Engineer: The surface this nanobody covers is a patch of beta strands and neighboring loops on thiamine diphosphokinase from Peptococcaceae, where acidic side chains lie near hydrophobic ones.

The target sequence is: MRCVIFANGEINNYNHHKKYLKDSDYIICVDGGARHAEALKIIPQMLIGDFDSIAESTLEKFLSAGSQVKRYPPEKDQVDTELAIIEAIKLKPEQILLMGVLGDRLDHTLANIQLLVIPAAKEIECCIISDCHMISLIMPEHTAVIEGKPGDLLSLLPLTQTVQGVNSYGLKWNLHDSVFTFNQPLGISNVLQGESAWVKIKAGIMLLIKVFEPDI

The starting nanobody is: QVQLVESGGGLVQAGGSLRLSCAASGFIFSDYNMYWYRQAPGKEREWVAAIGSLFGWIRYADSVKGRFTISRDNAKNTVYLQMNSLKPEDTAVYYCNVRVYYRGQPEEEYWGQGTQVTVSA

Structure prediction before any mutation:
């Protein structure tokens, strides 16, 4: 199964996000993230949070449609996303997809990106989809396969002090047993050469960011 | 109805190679993770490899890392297992696997019939 989490951040292109949604998805909304399910005309399976920022009519509508509610004491926004990830993991999903987790507050955005480590440490495929980006992690336990078109932009950034044994194929600037350090962003604005590429690492944690072209 | 049909098994000498294929039908292949498992005589079925549908995450059991390569062709609804540097310990029936979830229905796990791989010393 796949879990999709809508958090309280902004979504400005619902048509883009809709392309990544399936009728089979288990939908979890965190607080005001319920507005995204409402805008997409989706009944979530679970609502999580303190519900200070959700309209009472929206909450009642989803409860009447059969949504489960898990109420928690008020916490910081990035902690609410963490609770949703923890609840999703209890369902033993094969994949977790995060939406509405990036925003104009950089501290929340950075915190939500760091939360990707939680499902990755449990070998669950997880990424963030935003209006303009797809964000995921590369761990030593797996190979990342990136699909797209020739010319698609992507960046590789270390999340640990070092990332060792970086190897790739199918990129304009391929990597051959390279070492990335946190203070030297060597992987910025790399490019797909064909329709696919792969990247793997031997040690550390690498952030993968793929850029989307906006569409309808 | 979901169907998984494995092929490409056989007898091979130690150090040799085989390529397994699994043809899938009855579901939207590109939407789901695909798995390879194996079962040696008298042992429990064990996971071998996985390939993601969303971002192409590829994972291997420790016993096959560096020797086996999983891949998929979404245009042909087929998942592959390239097995190199085969050892007698790799002798097993190899199974293709998918977990299909539809809203309002329980998740269902599907298996192929299996294909025999025998590695002689």
């Amino acid at each position: 199964m796949r879990c999709v989490i809508f958090a309280n951040g902004e979504i400005n292109n619902y048509n883009h996000h809709k392309k990544y949604l399936k009728d089979s998805d288990y939908i979890i909304c965190v607080d005001g993230g319920a507005r995204h399910a409402e805008a997409l005309k989706i009944i979530p399976q679970m609502l999580i949070g303190d519900f200070d920022s959700i309209a009472e009519s929206t909450l009642e509508k989803f409860l009447s449609a059969g949504s489960q509610v898990k109420r928690y004491p008020p916490e910081k926004d990035q902690v609410d996303t963490e609770l949703a990830i923890i609840e999703a993991i209890k369902l033993k999903p094969e994949q977790i997809l995060l939406m509405g987790v990036l925003g104009d507050r950089l501290d929340h955005t950075l915190a939500n990106i760091q939360l990707l480590v939680i499902p990755a440490a449990k070998e669950i495929e997880c990424c963030i989809i935003s209006d303009c980006h797809m964000i995921s992690l590369i761990m030593p336990e797996h190979t990342a396969v990136i699909e797209g078109k020739p010319g698609d932009l992507l960046s590789l950034l270390p999340l640990t002090q070092t990332v060792q044994g970086v190897n790739s194929y199918g990129l304009k600037w391929n990597l051959h047993d390279s070492v990335f350090t946190f203070n030297q962003p060597l992987g910025i604005s790399n490019v797909l050469q064909g329709e696919s590429a792969w990247v793997k690492i031997k040690a550390g944690i690498m952030l993968l960011i793929k850029v989307f072209e906006p569409d309808i | 109805q979901v169907q998984l049909v494995e092929s490409g098994g056989g007898l091979v000498q130690a150090g040799g190679s085989l390529r397994l294929s699994c043809a899938a039908s009855g579901f939207i292949f590109s939407d789901y993770n695909m798995y390879w498992y194996r079962q040696a005589p008298g042992k429990e079925r064990e996971w071998v490899a996985a390939i993601g549908s969303l971002f192409g995450w590829i994972r291997y059991a420790d016993s096959v890392k560096g020797r086996f390569t999983i891949s998929r062709d979404n245009a042909k609804n087929t998942v592959y297992l390239q097995m190199n540097s085969l050892k007698p310990e790799d002798t097993a029936v190899y199974y293709c696997n998918v977990r299909v979830y539809y809203r309002g229905q329980p998740e269902e796990e599907y298996w192929g019939q299996g294909t025999q791989v025998t590695v002689s010393a």

How are edits judged?

Analyst: Every structure and outcome here comes from computational prediction rather than measurement. Each design is compared with the parent sequence, meaning the best so far. Numbering runs sequentially along each chain, without an antibody scheme.

Engineer: What does L54E do in the binder's CDR2?

Analyst: It comes out behind in the prediction. L54 rests against target Q95, while the glutamate design has no reliably placed complex. A charge may be poorly tolerated where leucine packs, but there are no new contacts to confirm that.

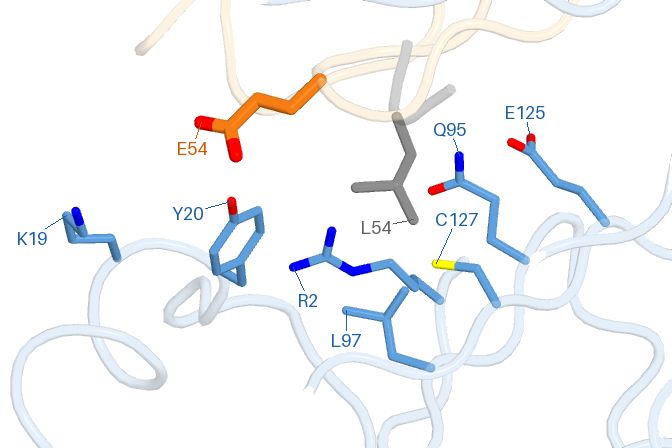
L54E is shown near target Y20, Q95 and L97, with the old side chain gray, the new one orange and target residues blue. Each close-up shows one of several predicted models, with close polar atoms joined by dashes; some don't hold up in repeat predictions, and the text doesn't count them.

Engineer: And Y101M, in CDR3?

Analyst: This design also falls behind. The tyrosine lies against target M1 and S24, and with methionine the binder's placement becomes uncertain. A flexible chain may be a poor substitute for a flat ring.

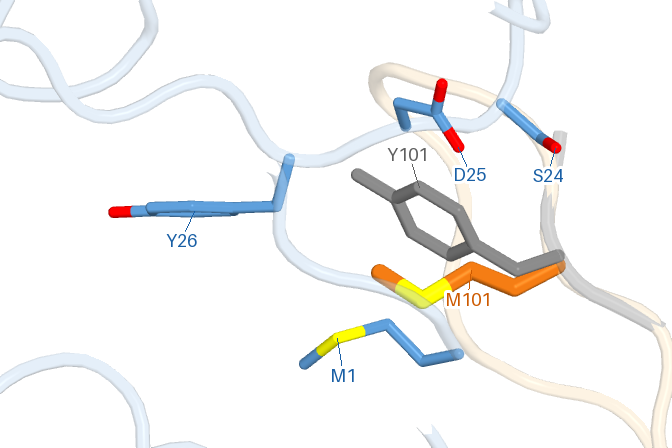
Y101M is shown with target M1, S24, D25 and Y26.

Engineer: How does E107V fare in the same loop?

Analyst: The prediction puts it behind. E107 hydrogen-bonds to the backbone of target M1, though it also sits near the like charge of target E94. Valine gives no dependable model of the complex, so I can only infer that the hydrogen bond may outweigh the repulsion.

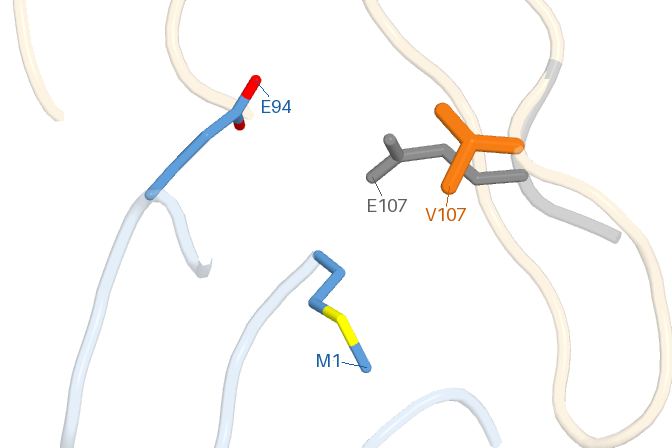
E107V appears beside target M1 and E94.

Engineer: What about L54Y, in CDR2?

Analyst: It trails the parent sequence. Leucine's packing on target Q95 gives way to an unsettled arrangement of the two proteins. Since both glutamate and tyrosine lose ground, a modest nonpolar side chain seems to suit this spot.

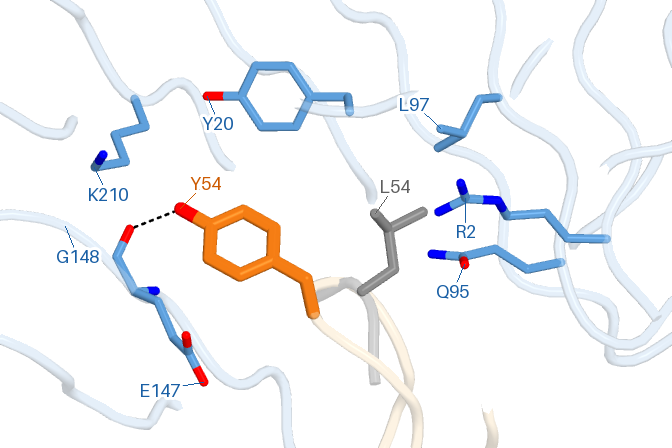
L54Y is drawn among target R2, Y20, Q95 and L97.

Engineer: What happens with I58R, also in CDR2?

Analyst: That comes out behind. I58 forms a backbone-to-backbone hydrogen bond with target T143 and packs against target V145, both strand residues. The arginine design cannot be placed with confidence. Perhaps a long, charged chain supports this pairing less well than a beta-branched hydrophobe.

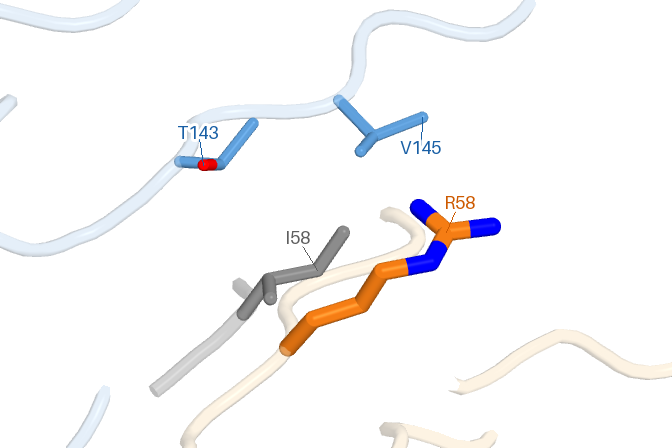
I58R is shown alongside target T143 and V145.

Engineer: In CDR1, what does N33W give?

Analyst: It comes out about level, so the starting design remains the parent sequence. Asparagine hydrogen-bonds to target Q95. Tryptophan gives up that bond and spreads over target E94, Q95 and E125, so broader packing may roughly repay the polar loss.

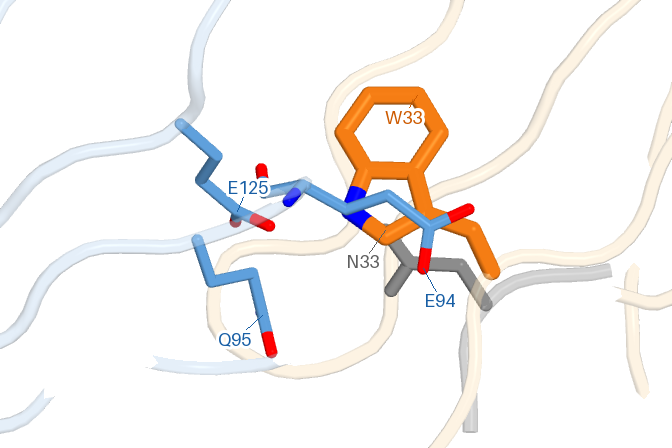
N33W appears with target E94, Q95 and E125.

Engineer: And Y32F, next door?

Analyst: This design comes out ahead in the prediction and becomes the parent sequence. Tyrosine only grazes target S24, whereas phenylalanine packs against it. Binder D31 gains a hydrogen bond to that serine, binder Y102 gains packing on it, and binder R103 bonds to the backbone of target K22. Removing the hydroxyl plausibly lets CDR1 and CDR3 settle onto this target loop.

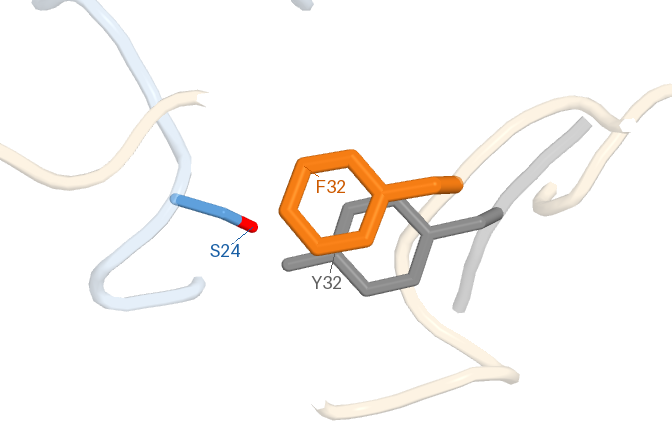
Y32F is drawn beside target S24.

Engineer: How does R99K, in CDR3, compare?

Analyst: It is roughly a tie, and R99 stays. Arginine hydrogen-bonds to the backbone of target K92 and packs against target E94, while lysine keeps only the packing. That bond appears dispensable, at least with a positive charge still beside the glutamate.

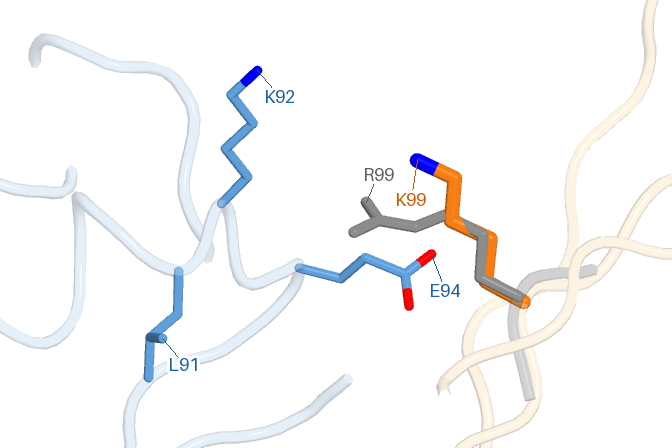
R99K is shown with target L91, K92 and E94.

Engineer: What about Y102T, further along CDR3?

Analyst: It lands behind the parent sequence. Y102 covers target D23 and S24, but threonine makes no consistent contact. Binder R103 also loses its salt bridge to target D23 and its packing on target D25. It gains a bond to the backbone of target D23, and binder F55 reaches target S136, but these apparently don't compensate. The ring may help hold its neighbor in place.

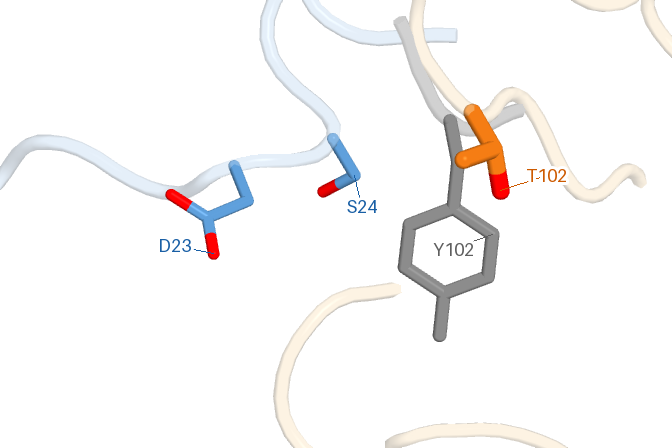
Y102T appears next to target D23 and S24.

Engineer: What does W57G do in CDR2?

Analyst: It comes out far ahead, and joins Y32F in the parent sequence. Tryptophan packs against target E125, whereas glycine hydrogen-bonds to it through the binder's backbone. Binder N33 gains a bond to the same glutamate, and target Q95 gains a bond from the backbone of binder S53 and packing from binder F55. Binder D31 does lose a salt bridge to target K22. My inference is that removing the bulky ring lets CDR2 sit closer.

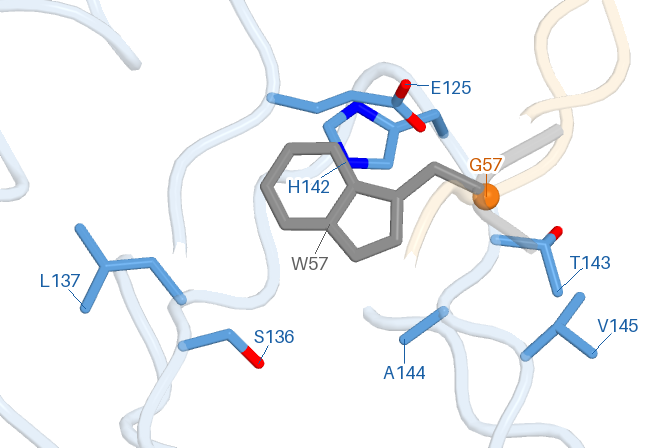
W57G is drawn with target E125, H142, T143 and V145.

Engineer: And N33Y, in CDR1?

Analyst: The prediction places it ahead, so it is carried forward too. Asparagine hydrogen-bonds to target Q95 and E125. Tyrosine keeps a bond to E125 while packing across target E94, Q95 and E125. In the binder's CDR2, backbone bonding to target Q95 shifts from S53 to L54 and F55, and F55 trades packing on target Q95 and E125 for target Y20. Combining a ring with a hydroxyl may be the advantage, though tryptophan's tie comes from a different parent sequence.

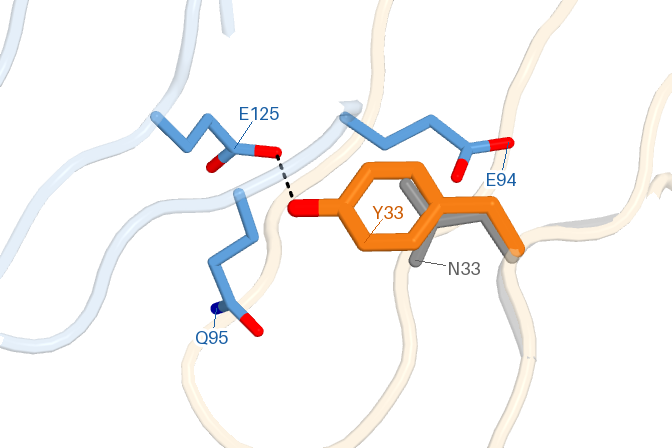
N33Y is shown against target E94, Q95 and E125.

Engineer: How does Y101H fare in CDR3?

Analyst: It falls far behind. Tyrosine spans target M1, S24, D25 and Y26, and histidine retains only M1. Binder D31, R99 and Y102 also lose contacts with target S24, E94 and D23, respectively. Binder Y33 gains a bond to the backbone of target E94, and binder R59 a salt bridge to target E123, yet the smaller, more polar ring seems to leave this patch poorly covered.

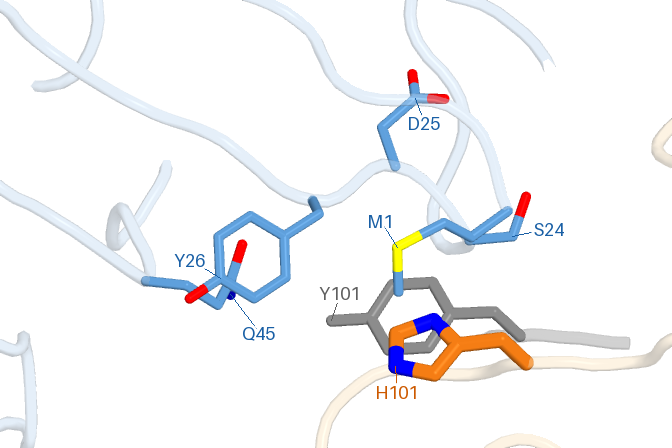
Y101H appears among target M1, S24, D25 and Y26.

Engineer: What about Y101F at that position?

Analyst: The two designs come out about even, and Y101 stays. Phenylalanine covers target M1, S24, D25 and Y26 just as tyrosine does. Taken with methionine and histidine, this suggests that the six-membered ring matters and the hydroxyl adds little.

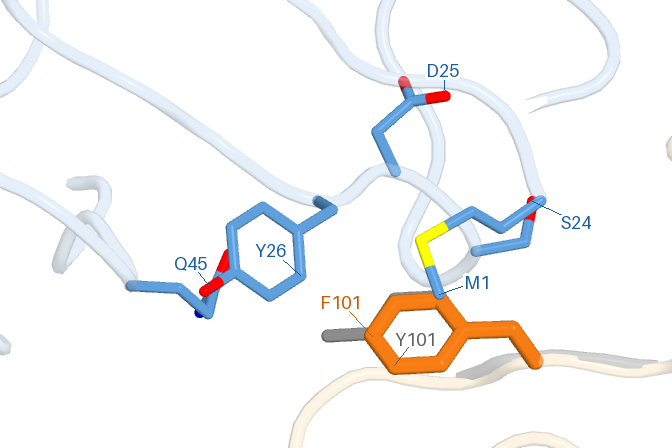
Y101F is drawn with target M1, S24, D25 and Y26.

Engineer: What happens with I58Q, in CDR2?

Analyst: Glutamine comes out behind. Isoleucine's backbone pairing with target T143 and packing on V145 give way to a light brush with target H142 and T143. Binder L54 loses its contacts with target Y20 and Q95, and binder F55 leaves target L97. As with arginine, a polar replacement seems to remove an anchor for the loop.

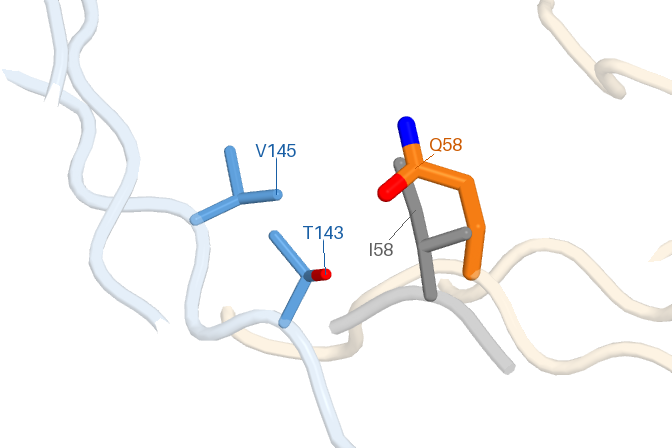
I58Q is shown beside target T143 and V145.

Engineer: And S53N, in the same loop?

Analyst: The prediction is essentially unchanged, so S53 remains. Serine hardly reaches target Q95, while asparagine hydrogen-bonds to it, and binder L54 adds packing on target E147. The contacts don't explain why no gain follows.

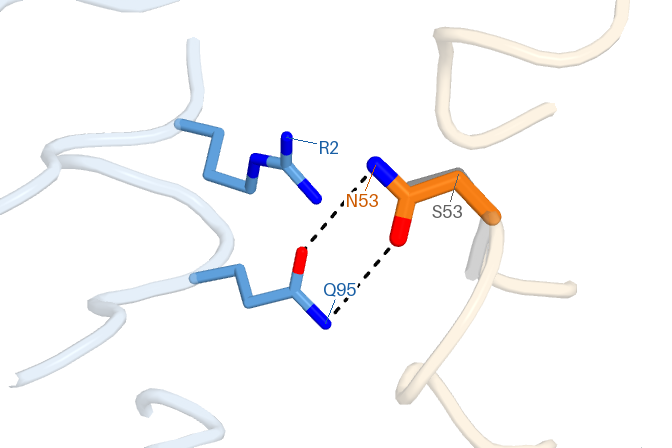
S53N appears with target R2 and Q95.

Engineer: What does G57E give, also in CDR2?

Analyst: That design ends up far behind. Glycine's backbone bond to target E125 is replaced by a side chain pressed against it, negative charge beside negative charge. Binder Y33 loses packing on target Q95 and E125, and binder F55 loses its bond to Q95. The new glutamate packs and hydrogen-bonds with target H142, and binder R103 gains a bond to the backbone of target D23, but bulk and repulsion probably outweigh those gains.

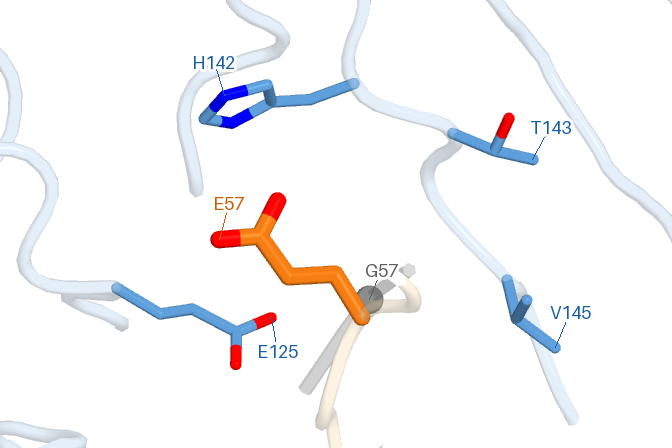
G57E is drawn near target E125, H142, T143 and V145.

Engineer: How does Y35D compare, in CDR1?

Analyst: It trails by a wide margin. Y35 packs against target E94 and hydrogen-bonds to it, while aspartate has no lasting contact. The backbone of binder G57 gains a bond to target H142 without rescuing the design. Aspartate is probably too short, and its charge is ill suited to facing a glutamate.

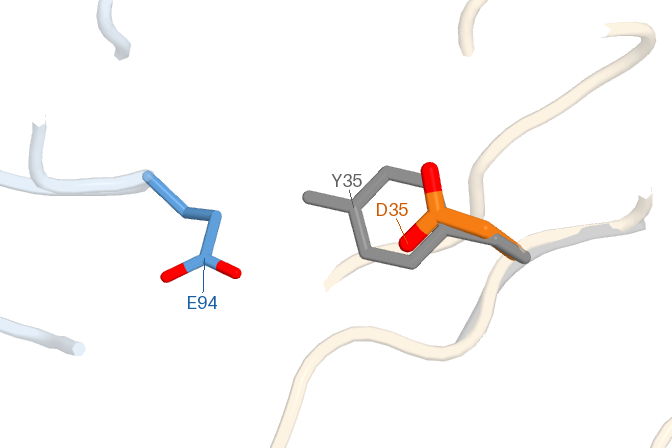
Y35D is shown with target E94.

Engineer: What about Y33T, in that loop?

Analyst: Threonine comes out far behind in the prediction. It keeps the packing on target E94 but loses tyrosine's contacts with target Q95 and E125, including the hydrogen bond. The backbones of binder L54 and F55 also let go of target Q95. Asparagine, tryptophan and tyrosine all reach that glutamine, so threonine's short reach may be the problem.

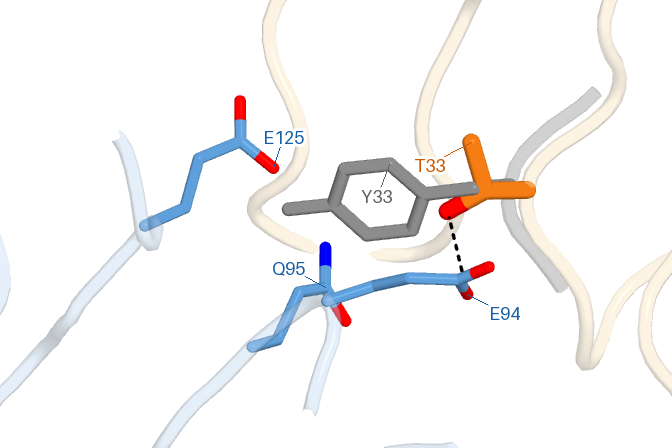
Y33T appears beside target E94, Q95 and E125.

Engineer: Which design is best overall?

Analyst: The one carrying Y32F, N33Y and W57G. It comes out far ahead of the start, with a confidently predicted interface, though whether it really binds is unknown.

Its sequence is: QVQLVESGGGLVQAGGSLRLSCAASGFIFSDFYMYWYRQAPGKEREWVAAIGSLFGGIRYADSVKGRFTISRDNAKNTVYLQMNSLKPEDTAVYYCNVRVYYRGQPEEEYWGQGTQVTVSA

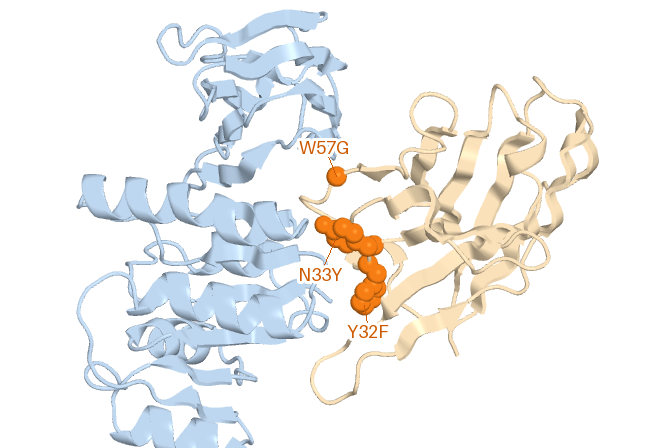
The final complex is shown with the target pale blue, the binder pale orange and the side chains that differ from the start as orange spheres.

Engineer: So what does this target want from a binder?

Analyst: The predictions favor tyrosines at binder positions 33 and 35, offering packing and hydrogen bonds around target E94, Q95 and E125, with arginine or lysine nearby at binder position 99. In CDR2 they favor glycine at 57, whose backbone meets target E125, and aliphatic side chains at 54 and 58, against target Y20 and V145. Binder F55 lies on target Y20, L97, C127, I129 and M134, although no edit tests it.

Around target M1 and the stretch from K22 to Y26, they favor aromatic rings on the binder: phenylalanine at 32, tyrosine or phenylalanine at 101, and tyrosine at 102. Binder D31 and R103, also untested, add salt bridges there, and binder E107 bonds to the backbone of target M1.

On the binder, the predictions argue against bulk or negative charge at 57, aspartate at 35, glutamate or tyrosine at 54, long polar side chains at 58 and valine at 107. They also disfavor giving up the rings for threonine at 33 or 102, or for methionine or histidine at 101.